The target is PTS sugar transporter subunit IIA from Clostridium innocuum.

Target sequence: MKDKEEILDIICRNAIEKYKLDDEFLEVIKAREQITSSYFGNCIAVPHPLTPFSDETFVSLGVLKKPIAWDKNHNVRVVMLVSIEKNNPKAFQFWYYMSTFVRNEELLQNFFKKTSFLRFTEILKISLEKDFD

Starting nanobody, numbered sequentially along the chain: QVQLVESGGGLVQPGGSLRLSCAASRSISSIDAAGWYRQAPGKERESVASHWGGDSTVYADSVKGRFTISRDNAKNTVYLQMNSLKPEDTAVYYCTTLEYGNLGFSWGQGTQVTVSS

Backbone model:
């Protein structure tokens, strides 16, 4: 049975390899998580660095077969590892849209019914463009 | 919700300076983000500057080198120092915060900055 630390290890190491990140990325994620839980609602955790860290913005998605404890009060089924590229002027806007997405139960249900990573990124792009048009 | 109150706006000549303040109703955690947005008449609201944990700051290209965001957590206050002001900086400036513990976004009511000769 995998726990929070093991899930973070797996998803972070996959991201390090895919996006050519420094090995310190895992420690940066753990350090942020120790300050406060990255639980954002609706059984979704969003581990992320405290500051914009990477050369490109990415989301790595982990969907768990069954919920795991993420903090004292919450279980999660979805782990969304997020890293925002350095010097991105839209970083605040990204978090606003993320907070909106994790609270929209209809959008989440449609997402998990039909999900590939590609479709998830298109949903975020649509939300991003809509609020700033 | 955190209540935010902006102050320090006003009328200033081109080339002048203003310092905006944003007082928060309670403590701002070291991991919380803060930012300034602006909206001119007939234009979309745009990000001006943001301050993140670890003293990381991000600026819109149009204000780089002229504007500086800072925060004083002991005073629960976020600042925007605006130098070398131009007429195109005329807008209502809004302070915002992101509280990670509850995904809470807060916006102030805004303060008017007018840059005119």
């Amino acid at each position: 049975m995998k726990d929070k630390e093991e899930i973070l290890d797996i998803i972070c190491r996959n991201a390090i390899e895919k996006y050519k990140l420094d090995d310190e990325f895992l420690e940066v994620i753990k350090a942020r998580e120790q300050i406060t839980s990255s639980y954002f609602g609706n059984c979704i955790a969003v581990p992320h660095p405290l500051t914009p860290f990477s050369d490109e913005t990415f989301v790595s998605l982990g969907v768990l077969k069954k919920p795991i404890a993420w903090d004292k009060n919450h279980n999660v089924r979805v782990v969304m590892l997020v890293s925002i590229e350095k010097n991105n002027p839209k970083a605040f806007q990204f978090w606003y849209y993320m907070s909106t997405f994790v609270r929209n139960e209809e959008l989440l249900q449609n997402f998990f019914k039909k999900t590939s990573f590609l479709r998830f990124t298109e949903i975020l792009k649509i939300s991003l463009e809509k609020d700033f048009d | 919700q955190v209540q935010l109150v902006e102050s320090g706006g006003g009328l200033v000549q081109p080339g002048g300076s203003l310092r905006l303040s944003c007082a928060a109703s309670r403590s701002i955690s070291s991991i919380d983000a803060a930012g300034w947005y602006r909206q001119a008449p007939g234009k979309e609201r745009e990000s001006v500057a943001s301050h993140w944990g670890g003293d990381s700051t991000v600026y819109a290209d149009s204000v780089k080198g002229r504007f500086t965001i800072s925060r004083d957590n002991a005073k629960n206050t976020v600042y925007l120092q605006m130098n070398s002001l131009k007429p195109e900086d005329t807008a209502v400036y809004y302070c915002t915060t992101l509280e990670y513990g509850n995904l809470g976004f807060s916006w102030g009511q805004g303060t008017q900055v007018t840059v005119s000769s």

All structures and binding effects described here are computed predictions, and none has been measured.

The L103N variant ranks worse than the starting design. The binder's Leu103, in CDR3, rests against target Phe40 and Ser99, and its backbone hydrogen-bonds to target Arg103. The asparagine variant cannot be placed reliably on the target, so the explanation is an inference: a polar amide probably suits the phenylalanine ring less well than leucine does.

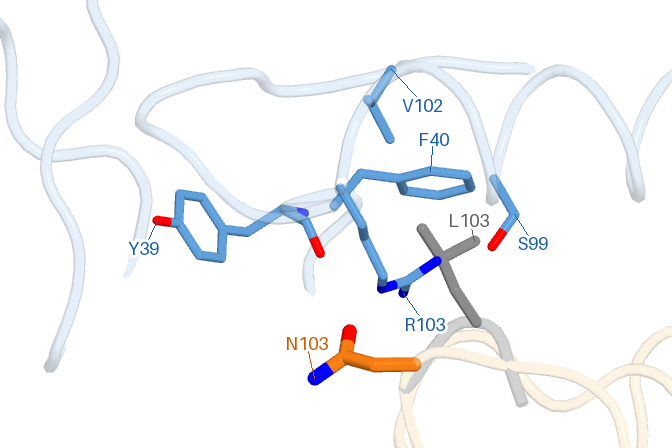
L103N near target Phe40, Ser99 and Arg103, with the old side chain in gray, the new one in orange and target residues in blue. In every panel, a dashed line is a polar contact in that particular model; the description keeps to bonds found in a majority of the models.

L98W/L103Q also ranks worse than the start. Both replacements remove CDR3 leucines, Leu98 from against target Phe92 and Trp95, and Leu103 from against target Phe40 and Ser99. No dependable bound structure emerges, and either the bulk at 98 or the polarity at 103 could be responsible.

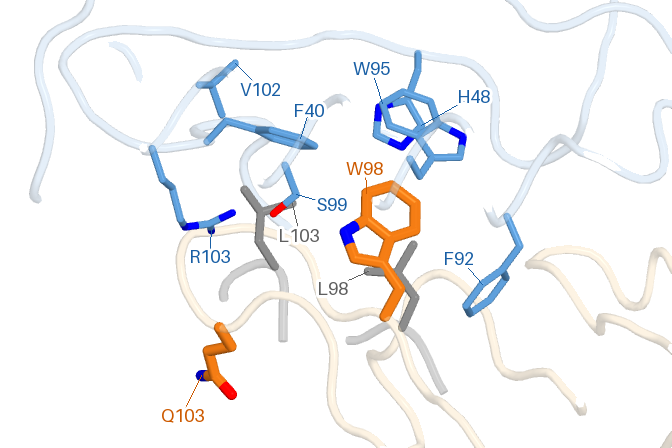
L98W/L103Q with target Phe40, Phe92, Trp95 and Ser99.

G35N, in CDR1, is expected to reduce affinity relative to the start. The binder's Gly35 only grazes target Phe92. Asparagine adds a side chain near that ring, but the variant's placement is uncertain and the contacts do not explain the loss.

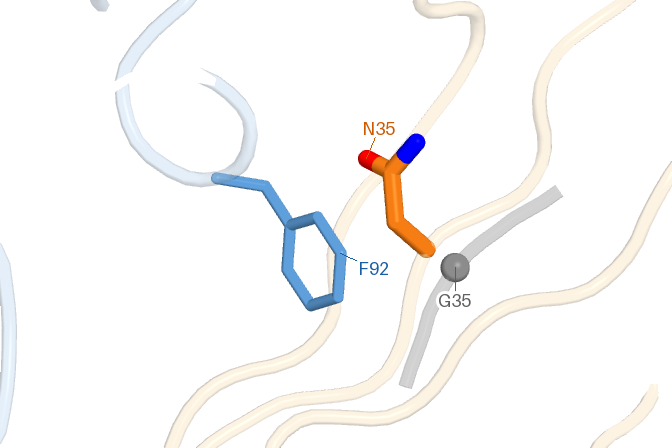
G35N beside target Phe92.

S56Y/G101D ranks about level with the start, which remains the best design so far. In CDR2, Tyr56 keeps the serine's contact with target Thr51, reaches target Pro52 and hydrogen-bonds to the backbone of target Asn87. In CDR3, Asp101 brushes target Thr36 and Ser37, where glycine had no lasting contact. Meanwhile the binder's Ile31 loses target Ile35 and Leu50, so gains and losses may cancel.

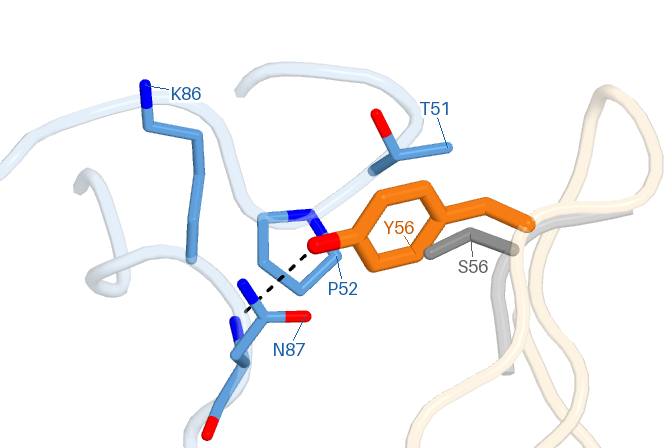
S56Y with target Thr51, Pro52 and Asn87.

E99R/Y100L leaves predicted affinity essentially unchanged and is not kept. Neither glutamate nor arginine at CDR3 position 99 engages the target consistently. Leu100 retains the tyrosine's contact with target Trp95 and adds target His48, while the binder's Leu103 picks up target Met98. This extra packing brings no evident net benefit.

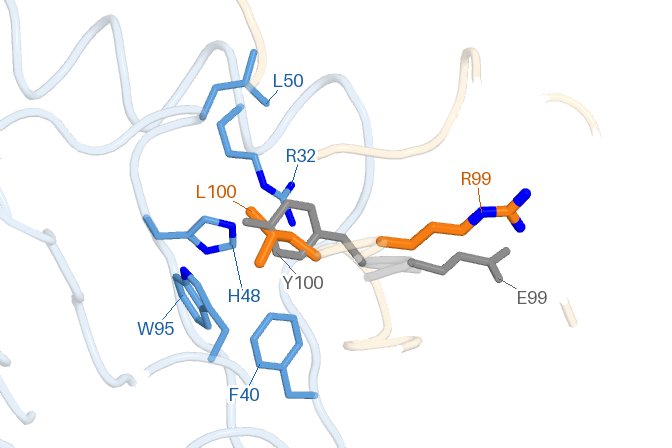
E99R/Y100L near target His48, Leu50 and Trp95.

With L98Y, the design ranks worse than the start. The binder's Leu98 offers a nonpolar surface to target Phe92 and Trp95, and the tyrosine variant has no well-defined binding position. The longer, more rigid side chain may be hard to accommodate among the starting design's loops.

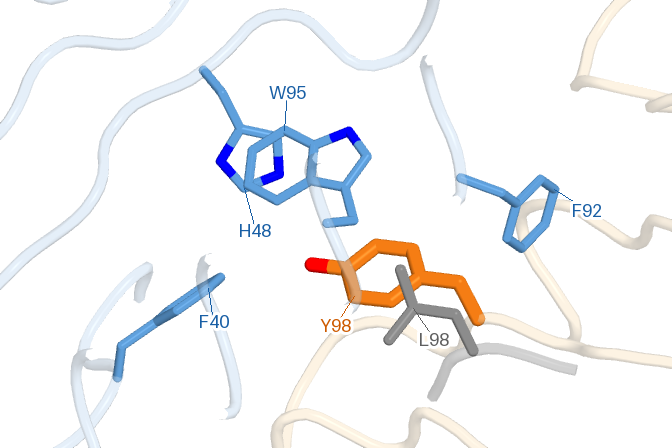
L98Y among target Phe40, His48, Phe92 and Trp95.

I31F/G53S is expected to reduce affinity, and the start stays in place. Ile31, in CDR1, lies against target Ile35 and Leu50, while Gly53, in CDR2, skims target Leu50 and Thr51. The variant's geometry is too uncertain to show whether the larger ring or the added hydroxyl is at fault.

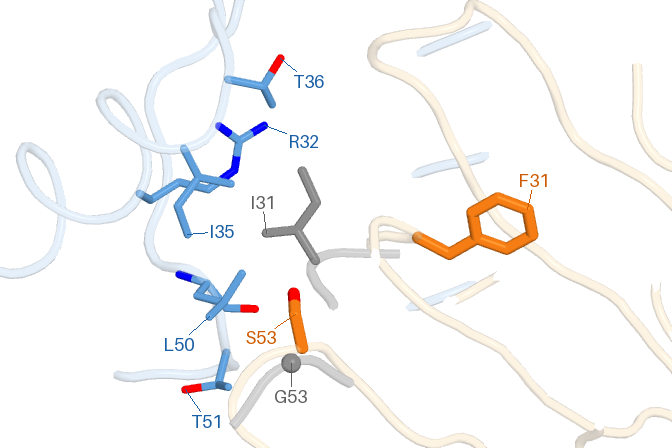
I31F/G53S laid onto the earlier design's pose, near target Ile35, Leu50 and Thr51.

G35N/S56Y ranks better than the start and becomes the best design so far. Asn35 packs against target Phe92, which glycine hardly reached, although the binder's Tyr37 gives up its own contact with that ring. Tyr56 again spans target Thr51 and Pro52 and bonds to the backbone of target Asn87. G35N ranks worse alone, and S56Y with G101D makes little difference, so the effects appear to depend on context. Tyr56 may steady an arrangement in which Asn35 fits.

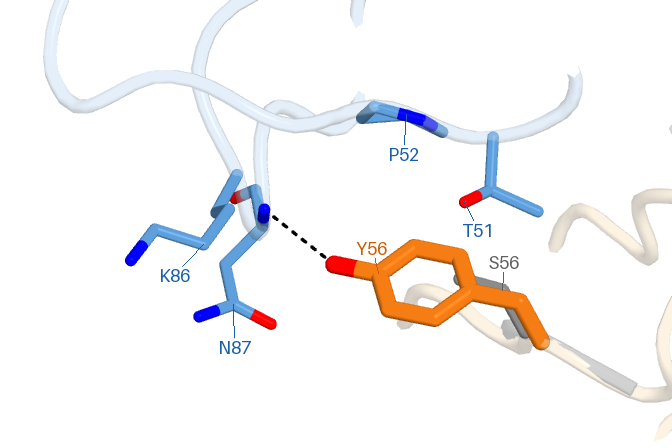
S56Y beside target Thr51, Pro52, Lys86 and Asn87.

Y56I/G101W ranks worse than the G35N/S56Y design. Ile56 still touches target Thr51, but loses target Pro52 and has no hydroxyl to offer the backbone of target Asn87. Trp101 settles against target Thr36, replacing glycine's faint contacts in that area, and the binder's Trp52 gains target Thr51. Losing the tyrosine is a plausible cause, though the two replacements are not separated.

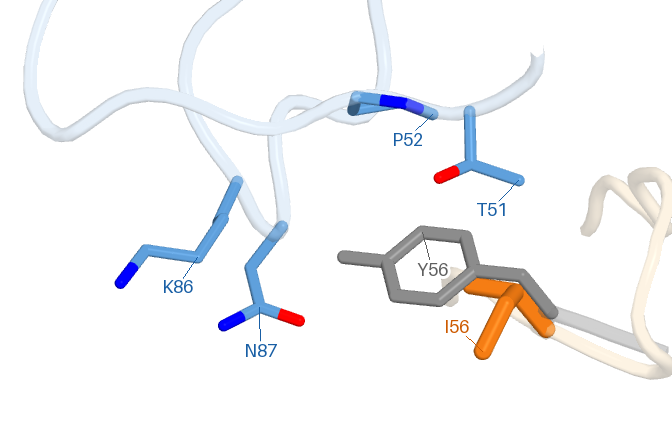
Y56I with target Thr51, Pro52 and Asn87.

Y56W is expected to reduce affinity sharply, so the binder keeps Tyr56. The tryptophan variant yields no trustworthy complex. Since this is a single replacement, an aromatic ring alone is evidently not enough. Tyrosine probably has the shape to cover target Thr51 and Pro52 while bringing its hydroxyl to the backbone of target Asn87.

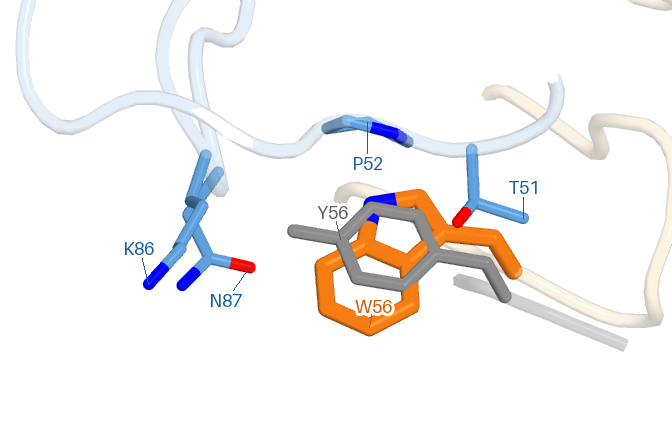
Y56W near target Thr51, Pro52 and Asn87.

A34V/G53P ranks better than the best design so far, and both replacements are carried forward. Val34, in CDR1, is as marginal to target Phe92 as alanine was. Pro53 turns glycine's glancing contact with target Leu50 and Thr51 into close packing. The binder's Tyr37 regains target Phe92, and its Tyr100 trades target Arg32 for Trp95. Proline adds nonpolar surface and may stiffen CDR2, but an indirect contribution from valine cannot be excluded.

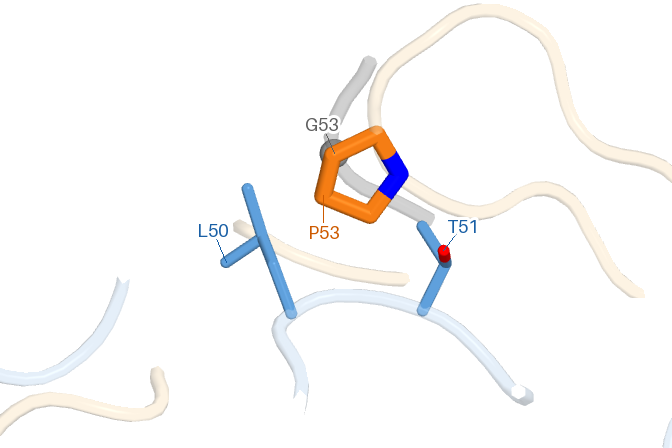
G53P beside target Leu50 and Thr51.

Y100H is expected to enhance affinity further and joins the best design so far. The binder's Tyr100 lies against target His48, Leu50 and Trp95 and hydrogen-bonds to the Leu50 backbone. His100 gives up Trp95 but preserves the Leu50 interactions, hydrogen-bonds to target His48 and bonds through its own backbone to target Arg32. A compact ring that can both donate and accept hydrogen bonds seems to suit this partly polar site.

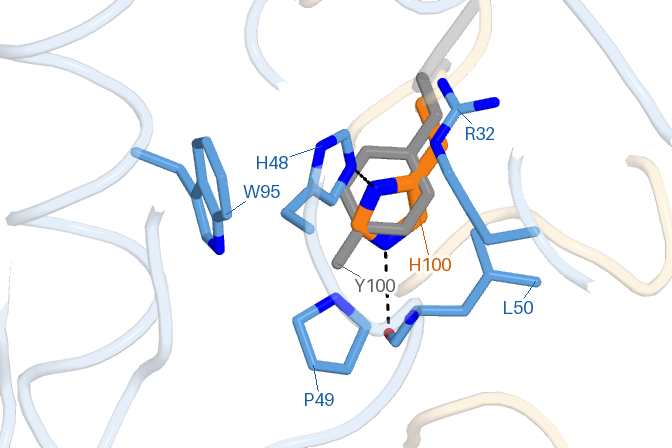
Y100H among target Arg32, His48, Leu50 and Trp95.

N35G/P53T ranks far worse than the His100 design. Gly35 retains only a trace of the contact with target Phe92, and Thr53 scarcely reaches target Leu50 and Thr51, where proline had packing and a backbone hydrogen bond, respectively. The binder's Ile31 also leaves target Ile35 and Leu50, and its His100 loses the bond to target Arg32. Losses across all the CDRs suggest a general loosening, which cannot be assigned to either replacement alone.

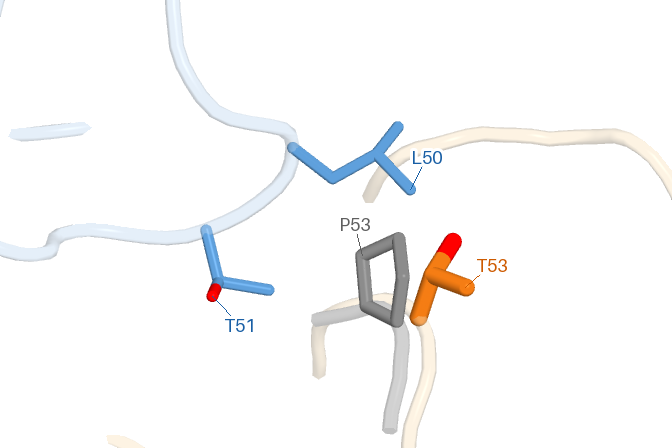
P53T with target Leu50 and Thr51.

A large reduction in affinity is predicted for H100T/F105W. Thr100 makes only slight contact with target Arg32, Phe40 and His48, and the histidine's hydrogen bonds disappear. Further along CDR3, Trp105 keeps target Phe92 and Tyr96 but lacks the phenylalanine's contact with target Trp95. The binder's Pro53 loses its backbone bond to target Thr51, and new contacts from framework Tyr37 and Trp107 to target Phe132 do not compensate. Threonine is probably too short, though tryptophan may share the blame.

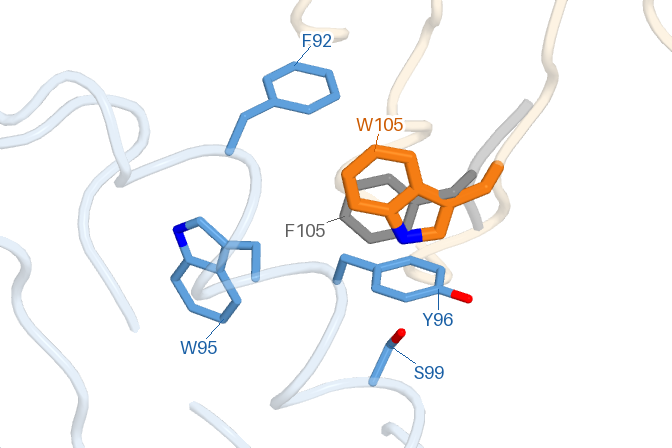
F105W near target Phe92, Trp95 and Tyr96.

H100L ranks worse, leaving histidine in place. Leu100 sits against target Leu50 and Trp95, but the hydrogen bonds to target Arg32, His48 and Leu50 are gone. The binder's Pro53 also exchanges its bond to target Thr51 for simple packing. This single replacement supports the inference that polar interactions matter more than nonpolar surface at position 100.

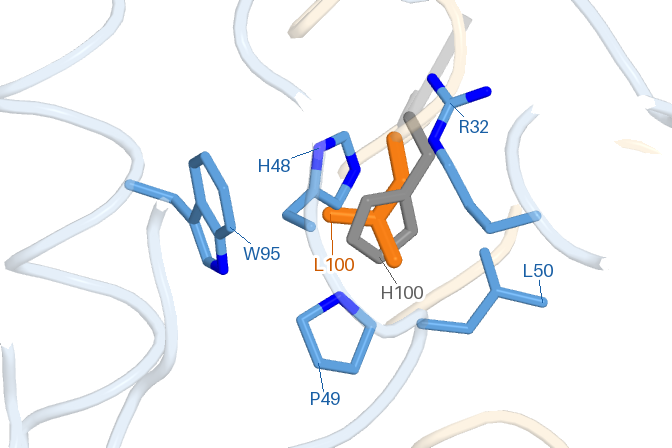
H100L with target Arg32, His48, Leu50 and Trp95.

Y59E ranks about the same as the best design so far and is not adopted. Tyr59, in CDR2, just brushes target Pro89, and glutamate finds no stable partner on the target. There appears to be little interaction to lose here.

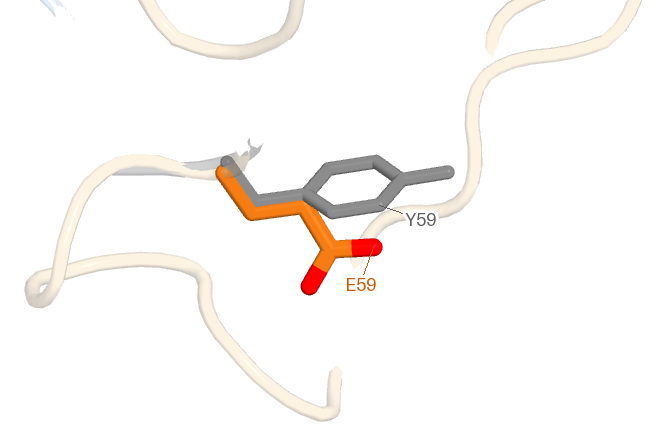
Y59E, with no target residue close enough to be drawn.

L98Y/G101R ranks better than the best design so far, and both replacements are kept. Tyr98 preserves the leucine's packing with target Phe92 and Trp95 and adds a hydrogen bond to target His48. Arg101 stays peripheral, as glycine was, lightly touching target Ile35 and Thr36. The binder's Ala60 gains target Pro89, its His100 gains a side-chain bond to target Arg32, and its Pro53 packs against target Thr51 instead of bonding to it. Binder Ile31 and Trp52 lose target Leu50 and Trp95, respectively. L98Y alone ranks worse in the starting design, so either Arg101 or the intervening replacements, perhaps the smaller His100, may change how tyrosine fits.

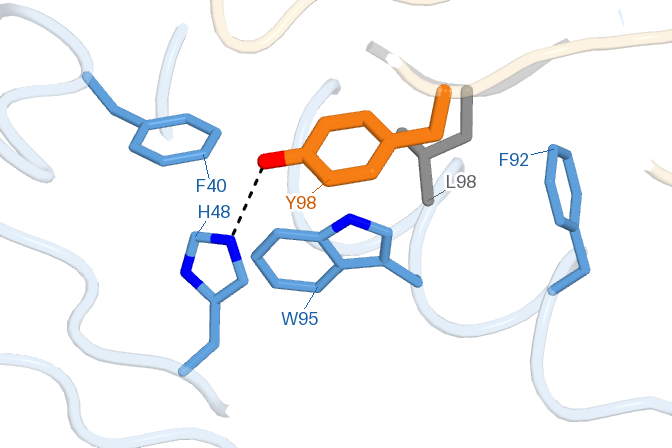
L98Y beside target Phe40, His48, Phe92 and Trp95.

The best design overall carries A34V/G35N/G53P/S56Y/L98Y/Y100H/G101R. It ranks far better than the start, and its interface is predicted with confidence.

Final sequence: QVQLVESGGGLVQPGGSLRLSCAASRSISSIDAVNWYRQAPGKERESVASHWPGDYTVYADSVKGRFTISRDNAKNTVYLQMNSLKPEDTAVYYCTTYEHRNLGFSWGQGTQVTVSS

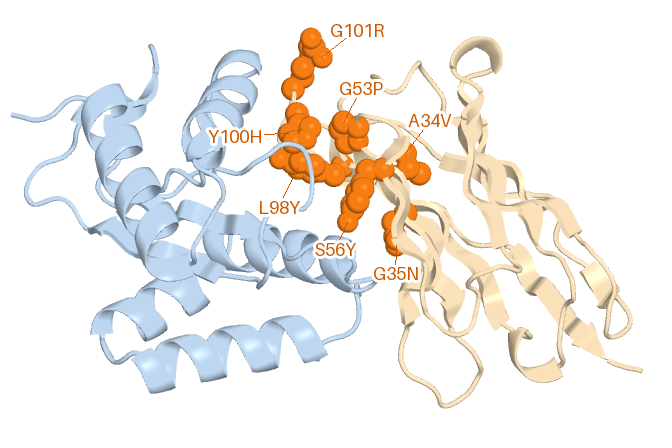
The whole final complex, with the target in pale blue, the binder in pale orange and side chains that differ from the start as orange spheres.

The predictions favor a binder that surrounds target Phe92 and covers its helical neighbors Trp95 and Tyr96. Binder Ala33, Asn35, Trp52, Thr96, Tyr98 and Phe105 gather around Phe92, with Phe105 also spanning both neighbors. At the edges, framework Arg45 and Trp107 meet target Phe132, binder Ser47, Val58 and Ala60 engage target Pro89, and binder Ile31 meets target Ile35.

Along the target's loops, the predictions favor close packing combined with hydrogen bonds. On the binder, that means tyrosine at 56 to reach target Pro52 and Asn87, histidine at 100 near target Arg32, His48 and Leu50, and nonpolar leucine at 103 against target Phe40. Single replacements support each of these choices. Proline at 53, against target Leu50 and Thr51, is favored too, though tested only in combination. Binder positions 59, 99 and 101 offer little direct contact.

The choices to avoid, by these predictions, are tryptophan at 56, a polar amide at 103 and side chains at 100 that forfeit histidine's hydrogen bonds. Binder Asn35 and Tyr98 are best carried over with their accompanying replacements, since each ranks worse when placed alone in the starting design.